Biochemist: The surface this binder covers is a helical patch of nonpolar side chains, flanked by charges and lying beside an arginine-rich loop and strand. It belongs to the AP complex subunit sigma from Biomphalaria glabrata, and the binder is a 76-residue minibinder.

The target sequence is MILFCFIVNKQGRIRLRRNYQHVQEKERELRDTAVINKCLMRSKKQCNFFSHDNMTVVYKMFTTLTLICGTTKDENELAIQELLNVFMDCIATYFQHVSELDIVYNIERVYIILDELIANGCVAYTSKERALVPLQLIDAGS

The starting binder is NRREREKEEIAKMLMDFLPDIVAEQAKIMGDEVFEEHVRMIRKLLKRNGFSDEEIEEFIEEFRRMYEEAKKEAESQ

The predicted pose of the binder on its target:
Amino acid sequence: MILFCFIVNKQGRIRLRRNYQHVQEKERELRDTAVINKCLMRSKKQCNFFSHDNMTVVYKMFTTLTLICGTTKDENELAIQELLNVFMDCIATYFQHVSELDIVYNIERVYIILDELIANGCVAYTSKERALVPLQLIDAGS
Amino acid sequence: NRREREKEEIAKMLMDFLPDIVAEQAKIMGDEVFEEHVRMIRKLLKRNGFSDEEIEEFIEEFRRMYEEAKKEAESQ
């Protein structure tokens, strides 16, 4: 099960957040801070996942941004790495490039992509073409 | 309700992001670029169901932050 997904900048400030597991807000904020700090302190030579408490954290660094997923221990880390690759590819395809400003000023569109890939903590679509359909329909109907 | 939670999350993210813009533009006295950020924020908030009153209150606070930061930069 996917427990949460973040996009953060170099300073660890959250630009996008989805939580798929109910956790008390105070406890969640402490966890999120600890997970984000661990991700940002890792070197580029280390693998893109690690254990944190009773979960696996999978992350992917893209220029000035880092995508982070927390999962239960029974989740396949390689499948989550591919999910993060697909998410990044969707963003890059829709915006032609990935920048923090594009994400911030179009954050609702980034959430639409994410919600096609992950539904209720489960991987839903794994195809870039399929995941972009809702945005294509929105843009055509505007 | 769901719509109010979505608006709250966007507002929280923007409030966390705005200091970066203020610091950059106040330092270089970048009024024209600052106003482009204001336009982009208006468009974002409008697309996400914020009322005109809510948008103007947000922009007024953002502009206040920018003007205060400009005063700090000028006094240095």
């Amino acid at each position: 099960m996917i427990l949460f997904c973040f996009i953060v900048n170099k300073q660890g400030r959250i630009r996008l957040r989805r939580n798929y597991q109910h956790v008390q807000e105070k406890e969640r904020e402490l966890r999120d801070t600890a997970v984000i700090n661990k991700c940002l302190m890792r070197s580029k030579k280390q693998c893109n996942f690690f254990s944190h408490d009773n979960m696996t954290v999978v992350y992917k660094m893209f220029t000035t941004l880092t995508l982070i997923c927390g999962t239960t221990k029974d989740e396949n880390e390689l499948a989550i790495q591919e999910l993060l690759n697909v998410f990044m590819d969707c963003i890059a395809t829709y915006f032609q490039h990935v920048s923090e400003l594009d994400i911030v000023y179009n954050i609702e569109r980034v959430y639409i992509i994410l919600d096609e890939l992950i539904a209720n903590g489960c991987v839903a679509y794994t195809s870039k073409e399929r995941a972009l359909v809702p945005l294509q329909l929105i843009d055509a109907g505007s | 309700n769901r719509r109010e939670r979505e608006k709250e999350e966007i507002a929280k993210m923007l409030m966390d992001f705005l200091p970066d813009i203020v610091a950059e533009q106040a330092k270089i006295m970048g009024d024209e670029v600052f106003e482009e950020h204001v336009r982009m924020i208006r468009k974002l908030l409008k697309r996400n169901g914020f009322s005109d009153e809510e948008i103007e209150e947000f922009i007024e606070e953002f502009r206040r932050m920018y003007e205060e930061a400009k005063k700090e930069a000028e006094s240095q």

Structural biologist: The structures and binding effects are all computed estimates, which experiments would have to confirm. The binder's first helix lies against target Arg13, Arg15, Val104 and Ile107, while its second meets target Tyr105 and Glu108.

Biochemist: The first design has p.Arg2Trp, p.Leu14Tyr and p.Phe17Trp. Binder Arg2 sits near target Arg18, Leu14 grazes target Val104, and Phe17 rests against target Arg15, Leu101, Val104 and Tyr105. Does this make a weaker binder?

Structural biologist: Yes, it is predicted to be much weaker, with no reliable placement on the target. Enlarging both 14 and 17 may crowd the interface. The starting binder remains the working design.

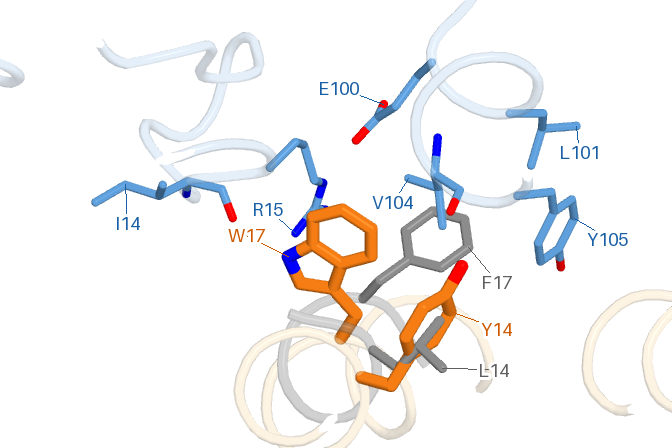
Binder p.Phe17Trp and p.Leu14Tyr overlaid on the earlier pose near target Arg15, Val104 and Tyr105, with old side chains gray, new ones orange and target residues blue. Only one of the repeated predictions is pictured each time, with dashes for its possible hydrogen bonds; a bond that most other predictions lack is treated as absent in the text.

Biochemist: Binder Met40 and Leu44 both lean on target Tyr105. Does a design with p.Met40Trp and p.Leu44Ala bind more tightly than the working design?

Structural biologist: No, computed binding is far weaker, and the docking is uncertain. Adding bulk at one position while removing it a turn away could spoil the fit around that tyrosine.

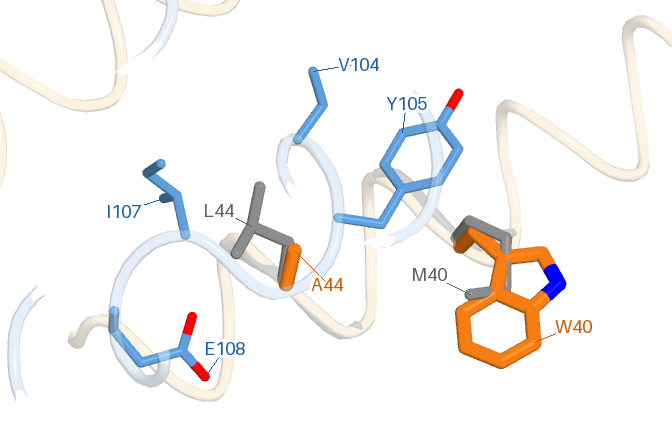
Binder p.Met40Trp and p.Leu44Ala overlaid on the earlier pose near target Tyr105 and Ile107.

Biochemist: Any benefit from p.Arg2Tyr with p.Phe17Trp, replacing the charge near target Arg18 and the ring beside target Val104?

Structural biologist: None; the pair is a predicted liability. The binder shifts, and its Tyr2 only brushes target Ile112. Trp17 hydrogen-bonds to the backbone of target Ile14 and meets target Arg15, Val104 and Ile107, but binder Met13 loses target Arg15 and Val104. The larger ring may displace its neighbor.

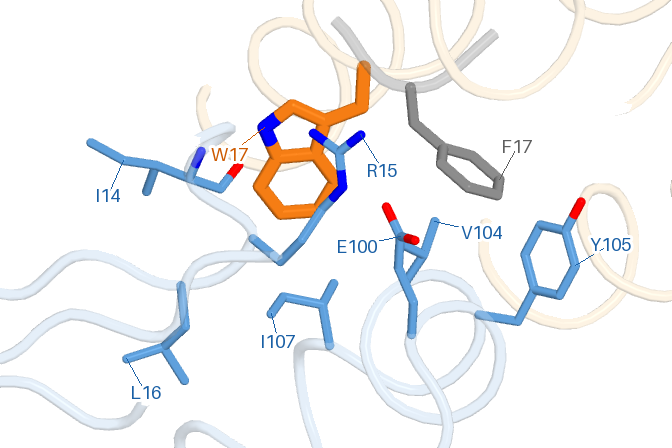
Binder p.Phe17Trp with target Ile14, Arg15, Val104 and Ile107.

Biochemist: Should p.Met40Phe with p.Asn48His be avoided? Binder Met40 touches target Tyr105, and Asn48 hydrogen-bonds to target Glu108.

Structural biologist: Yes, predicted binding drops sharply, and no convincing complex emerges. A rigid ring may fit poorly at 40, or histidine may fail to replace the amide's bond.

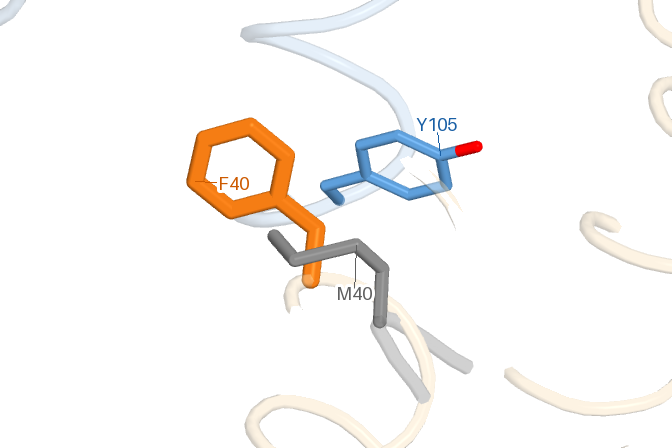
Binder p.Met40Phe beside target Tyr105.

Biochemist: Binder Asp20 forms salt bridges with target Arg13 and Arg15, close to target Glu100. Do p.Asp20Met and p.Phe17Leu, at the central ring, weaken binding?

Structural biologist: Yes, the prediction is weaker. Met20 finds no lasting partner, and Leu17 keeps target Arg15 and Val104 but not Leu101 or Tyr105. Binder Asp16 picks up a salt bridge to target Arg13, apparently too little compensation.

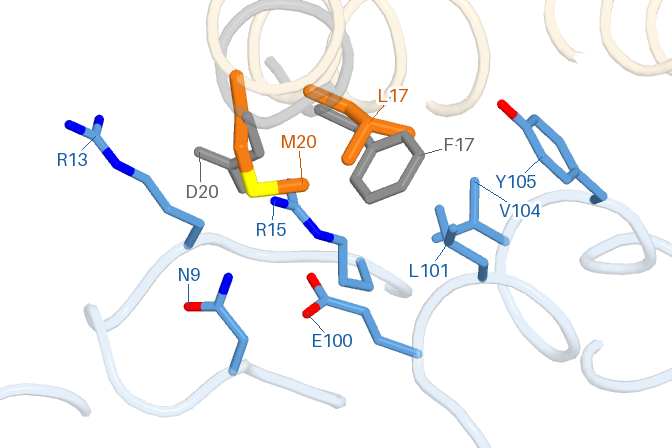
Binder p.Phe17Leu and p.Asp20Met with target Arg13, Arg15 and Val104.

Biochemist: Binder Glu9 skims target Arg17 and Tyr111, while Leu14 and Phe17 face target Val104. Do p.Glu9Val, p.Leu14Phe and p.Phe17Leu bind more tightly than the working design?

Structural biologist: No, binding is expected to be much weaker. The complex is too uncertain to show why, though a ring at 14 may not substitute for one at 17.

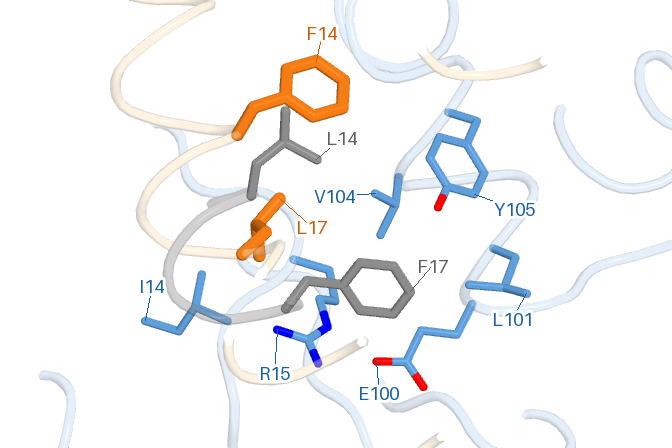
Binder p.Phe17Leu and p.Leu14Phe near target Arg15, Leu101 and Val104.

Biochemist: Binder Ile10 touches target Ile107, and His37 contacts target Leu101 and hydrogen-bonds to target Tyr105. Any benefit from p.Ile10Val with p.His37Phe?

Structural biologist: None; the model shows a heavy penalty and no dependable binding mode. Valine is shorter, and phenylalanine cannot make histidine's hydrogen bond, so either could contribute.

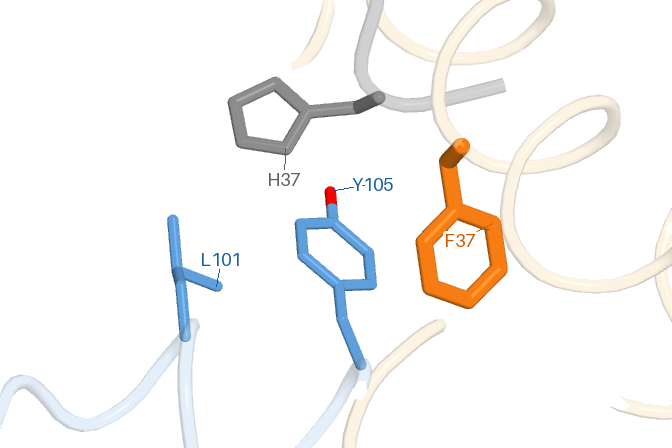
Binder p.His37Phe with target Leu101 and Tyr105.

Biochemist: Should we avoid p.Glu9Leu, p.Phe17Met and p.Met40Gln together? Those binder positions lie by target Tyr111, Val104 and Tyr105, respectively.

Structural biologist: Yes, computed binding falls. Leu9 gains packing against target Tyr111 and Gln40 keeps target Tyr105. However, Met17 gives up target Leu101 and Tyr105, and binder Met13 loses target Val104 and Ile107. Thinner central packing probably outweighs the gains.

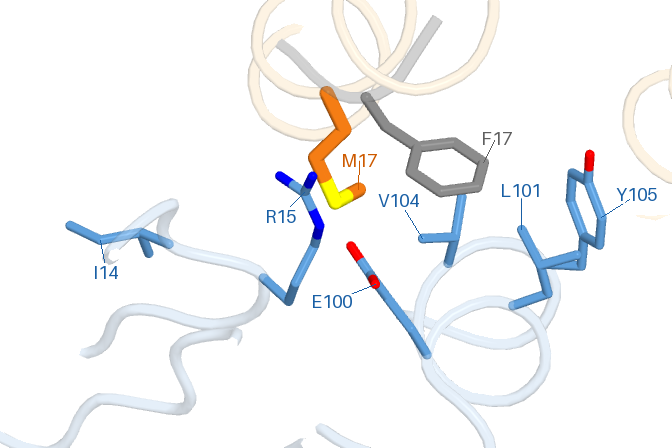
Binder p.Phe17Met with target Arg15, Leu101, Val104 and Tyr105.

Biochemist: Are p.Arg2Leu, p.Ile10Met and p.Phe17Met weakening? The old side chains sit by target Arg18, Ile107 and Val104, respectively.

Structural biologist: Yes, greatly, according to the prediction. The binder moves: Leu2 has no stable contact, Met10 meets target Glu108 instead of Ile107, and Met17 retains only target Arg15 and Val104. Binder Asp16 also loses its salt bridge to target Arg15, so both packing and charge pairing seem to suffer.

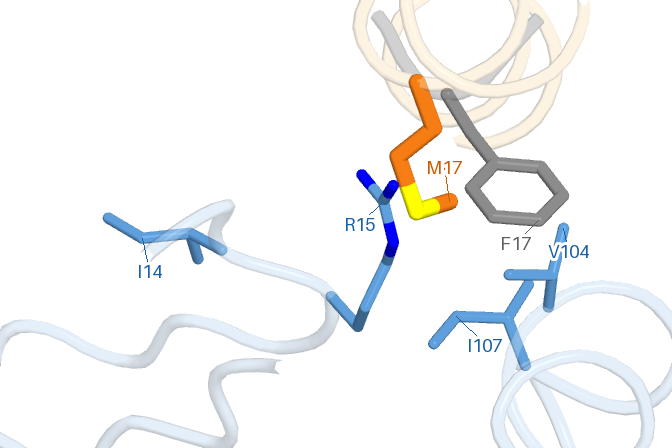
Binder p.Phe17Met near target Arg15 and Val104, with the old binder overlaid on the new pose.

Biochemist: Binder Phe17 and Ile41 touch target Tyr105, and Asp20 pairs with target Arg13 and Arg15. Do p.Phe17His, p.Asp20Glu and p.Ile41Pro give tighter binding than the working design?

Structural biologist: No, modelled binding is far weaker, without a trustworthy pose. Proline lacks the backbone hydrogen a helix needs, making it a suspect, though not an isolated one.

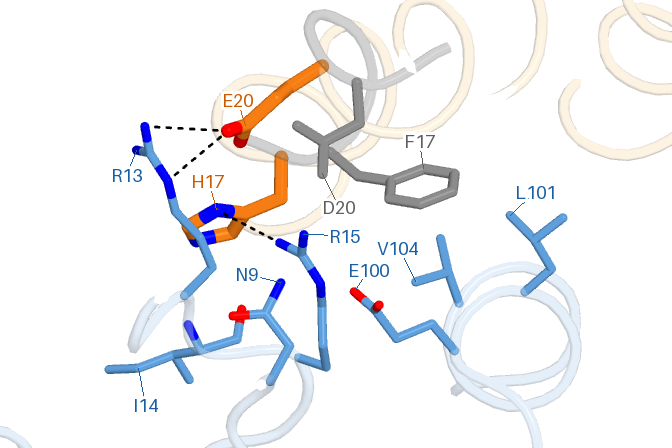
Binder p.Phe17His and p.Asp20Glu near target Arg13, Arg15 and Glu100.

Biochemist: Any benefit from p.Phe17His with p.Pro19Gln? Unlike the well-packed Phe17, binder Pro19 has no regular target partner.

Structural biologist: No, the predicted effect is harmful. His17 hydrogen-bonds to target Glu100 but leaves target Tyr105, and Gln19 makes no lasting contact. Binder Asp16 loses target Arg13 and Arg15. The new bond apparently cannot offset those losses.

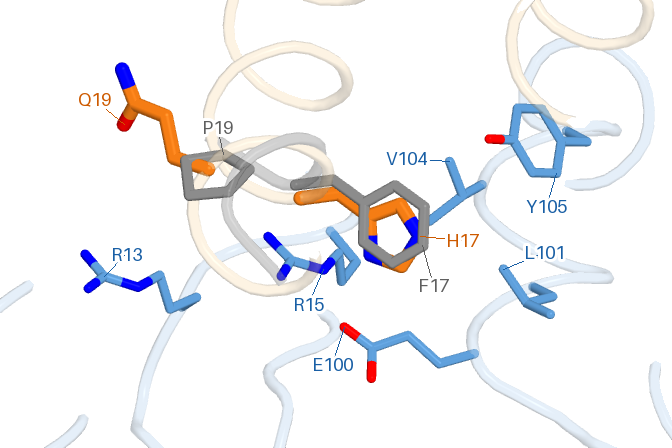
Binder p.Phe17His and p.Pro19Gln with target Arg15, Glu100 and Val104.

Biochemist: Binder Met13 rests on target Arg15, Val104 and Ile107, Ile21 grazes target Tyr105, and Arg47 bonds to that tyrosine's backbone and to target Glu108. Should p.Met13Trp, p.Ile21Tyr and p.Arg47Asn be avoided?

Structural biologist: Yes, expected binding plunges, and the placement is unresolved. Asparagine cannot form arginine's salt bridge, and the added rings may cause crowding.

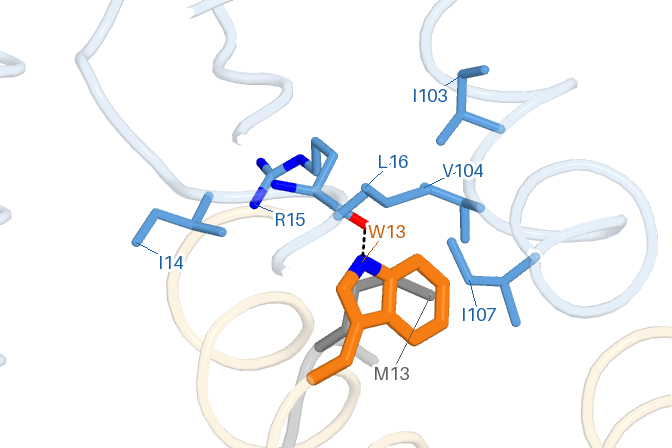
Binder p.Met13Trp near target Arg15, Val104 and Ile107.

Biochemist: Does p.Met13Glu with p.Asn48Tyr make a weaker binder? They replace the packing on target Val104 and Ile107 and the amide bonded to target Glu108.

Structural biologist: Yes, much weaker in the prediction, with no clear docking arrangement. Glutamate may sit badly in methionine's place, but the bulky tyrosine could equally be responsible.

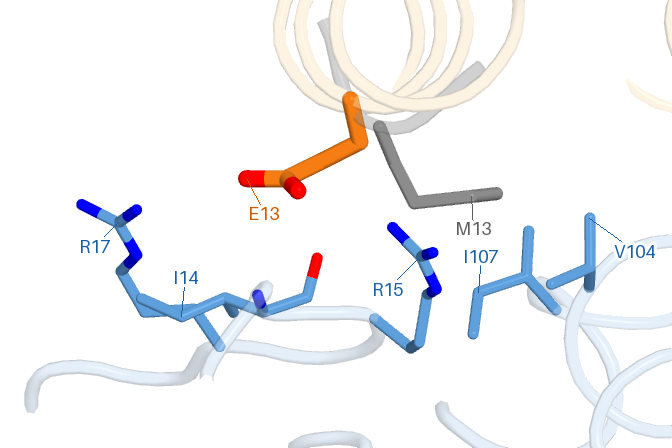
Binder p.Met13Glu overlaid on the earlier pose near target Arg15, Val104 and Ile107.

Biochemist: Binder Glu9 skims target Arg17 and Tyr111, Met13 covers target Val104 and Ile107, and Met40 touches target Tyr105. Do p.Glu9Thr, p.Met13Asp and p.Met40Lys bind more tightly than the working design?

Structural biologist: Yes, predicted binding is tighter, and this becomes the working design. The binder shifts so that Thr9 and Asp13 both rest on target Tyr111, with Asp13 hydrogen-bonding to it. Lys40 keeps target Tyr105. Binder Asp16 trades target Arg15 for Arg17, and binder Ile21 now lies on target Arg15, Leu101 and Val104. The new hold on Tyr111 plausibly helps, but the mutations share the credit.

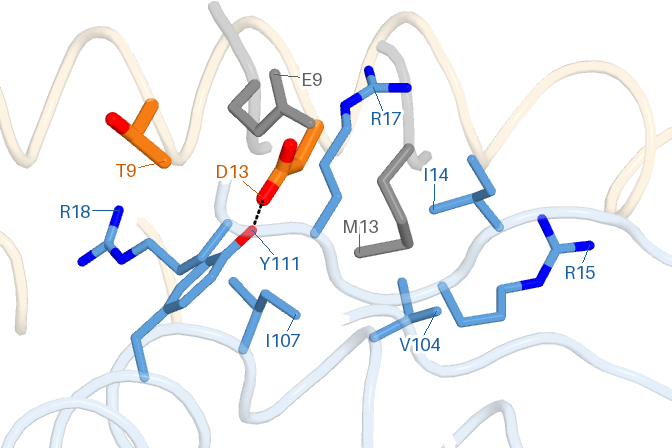
Binder p.Met13Asp and p.Glu9Thr with target Arg17, Ile107 and Tyr111.

Biochemist: From there, any benefit from p.Ile21Lys, p.Ile41Leu and p.Leu44Tyr? Binder Ile21 has those contacts, while Ile41 and Leu44 touch target Tyr105.

Structural biologist: None; the computed cost is large, and the pose is unreliable. Lysine would bring positive charge near target Arg15, and tyrosine may be too big at 44.

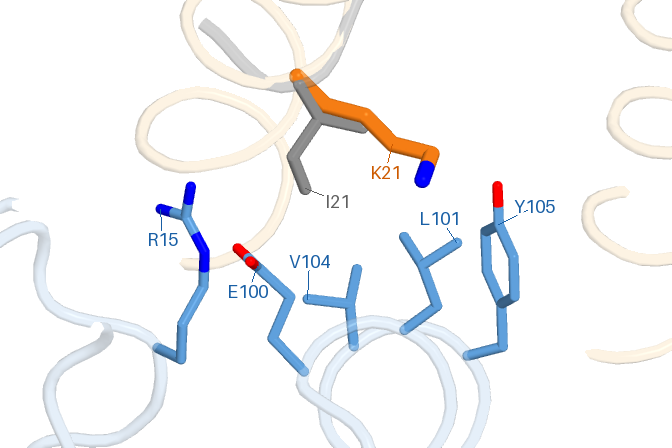
Binder p.Ile21Lys overlaid on the earlier pose near target Arg15, Leu101 and Val104.

Biochemist: Should p.Asp13Glu with p.Ile21Tyr be avoided, given binder Asp13's hold on target Tyr111 and Ile21's on target Arg15, Leu101 and Val104?

Structural biologist: Yes, modelled binding declines. The binder shifts, Glu13 keeps the hydrogen bond without the packing, and Tyr21 retains only target Leu101. Binder Asp16's salt bridge to target Arg17 breaks. The larger side chains may push the helix out of register.

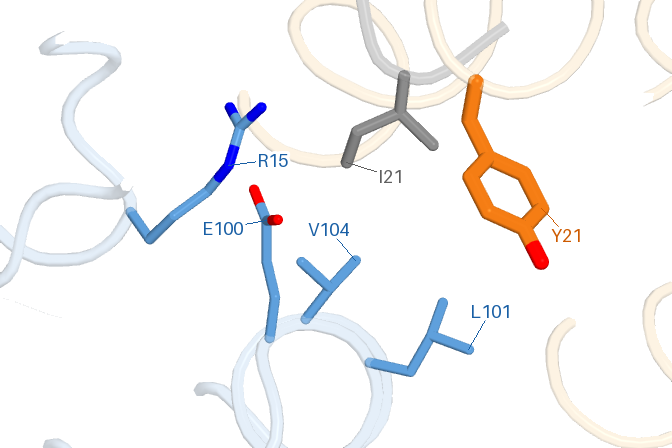
Binder p.Ile21Tyr with target Arg15, Leu101 and Val104.

Biochemist: Binder His37 hydrogen-bonds to target Tyr105, and Leu44 lies against it. Do p.His37Phe and p.Leu44Ile weaken binding?

Structural biologist: Yes, the predicted loss is large. Both still touch the tyrosine, but the hydrogen bond is gone, as is binder Arg47's bond to target Asn106. Those bonds may matter, yet binder Asp13 gains a salt bridge to target Arg17, so the contacts explain the size of the drop poorly.

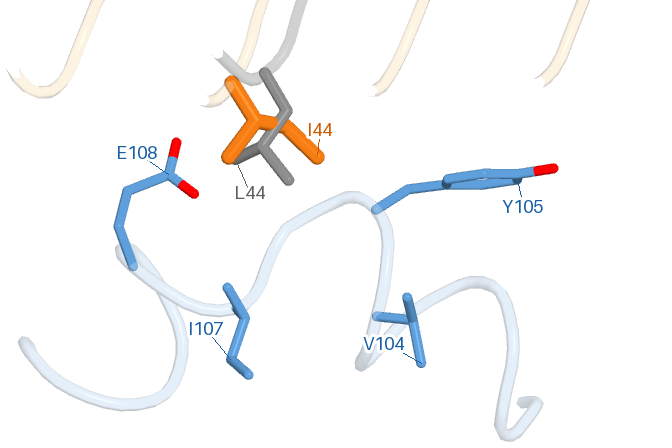
Binder p.Leu44Ile with target Tyr105 and Ile107.

Biochemist: Binder Phe17 now touches target Ile14 and Arg15, Ile21 meets target Leu101, and Arg47 bonds to target Tyr105, Asn106 and Glu108. Do p.Phe17Leu, p.Ile21Leu and p.Arg47Lys bind more tightly than the working design?

Structural biologist: No, expected binding is far weaker, with no credible placement. Although the mutations look conservative, leucine lacks the flat ring, and lysine cannot spread hydrogen bonds as arginine does.

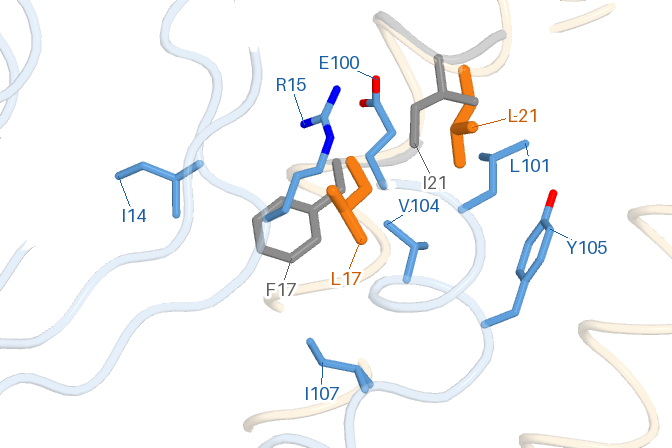
Binder p.Phe17Leu and p.Ile21Leu overlaid on the earlier pose near target Arg15 and Val104.

Biochemist: Binder Ile41 rests on target Tyr105, while Tyr66, in the third helix, has no steady partner on the target. Any benefit from p.Ile41Ser with p.Tyr66Leu?

Structural biologist: Yes, a predicted benefit, so both are kept. Ser41 only brushes the tyrosine, and Leu66 stays clear of the target. Elsewhere, binder Asp13 gains a salt bridge to target Arg17, while binder Phe17 packs against that arginine and makes a backbone hydrogen bond to target Arg15. The effect seems indirect, perhaps letting the helices settle differently.

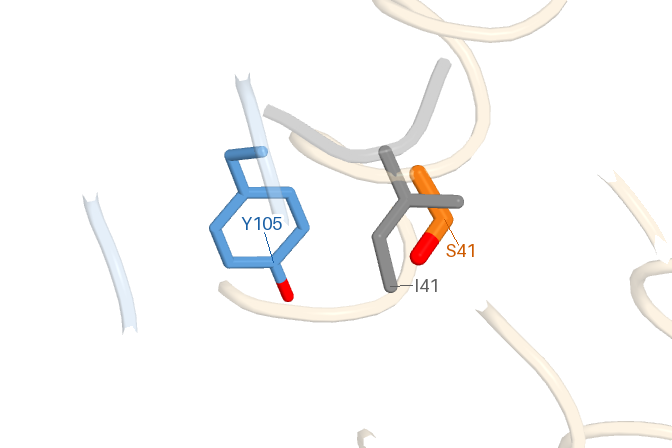
Binder p.Ile41Ser beside target Tyr105.

Biochemist: Which design is best overall?

Structural biologist: This one, carrying p.Glu9Thr, p.Met13Asp, p.Met40Lys, p.Ile41Ser and p.Tyr66Leu. It is predicted to bind far better than the start, with a confidently modelled interface.

Its sequence is NRREREKETIAKDLMDFLPDIVAEQAKIMGDEVFEEHVRKSRKLLKRNGFSDEEIEEFIEEFRRMLEEAKKEAESQ

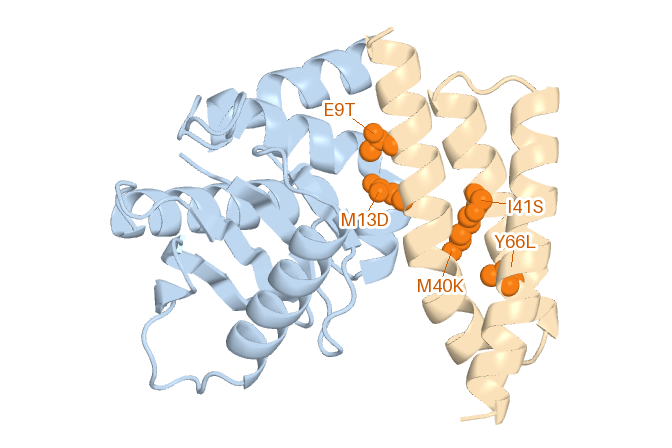
The final complex, with the target pale blue, the binder pale orange and side chains that differ from the start as orange spheres.

Biochemist: So what does this target want from a binder?

Structural biologist: The predictions favor a first helix with acids facing the target's arginines: Asp13 and Asp16 for target Arg17, and Asp20 for target Arg13 and Arg15. Compact Thr9 and Asp13 suit target Tyr111. Nonpolar Ile10, Phe17, Leu18 and Ile21 cover the patch around target Leu101, Val104 and Ile107.

On the second helix, they favor surrounding target Tyr105 with hydrogen-bonding His37, flexible Lys40 and Leu44, while small Ser41 is accommodated. Binder Arg47 and Asn48 engage target Glu108.

They argue against replacing binder Phe17, His37, Leu44 or Arg47, against rings at 14, 21, 40 or 48, and against glutamate at 13 or proline at 41. Every mutation comes with others, so these preferences are inferences from combinations.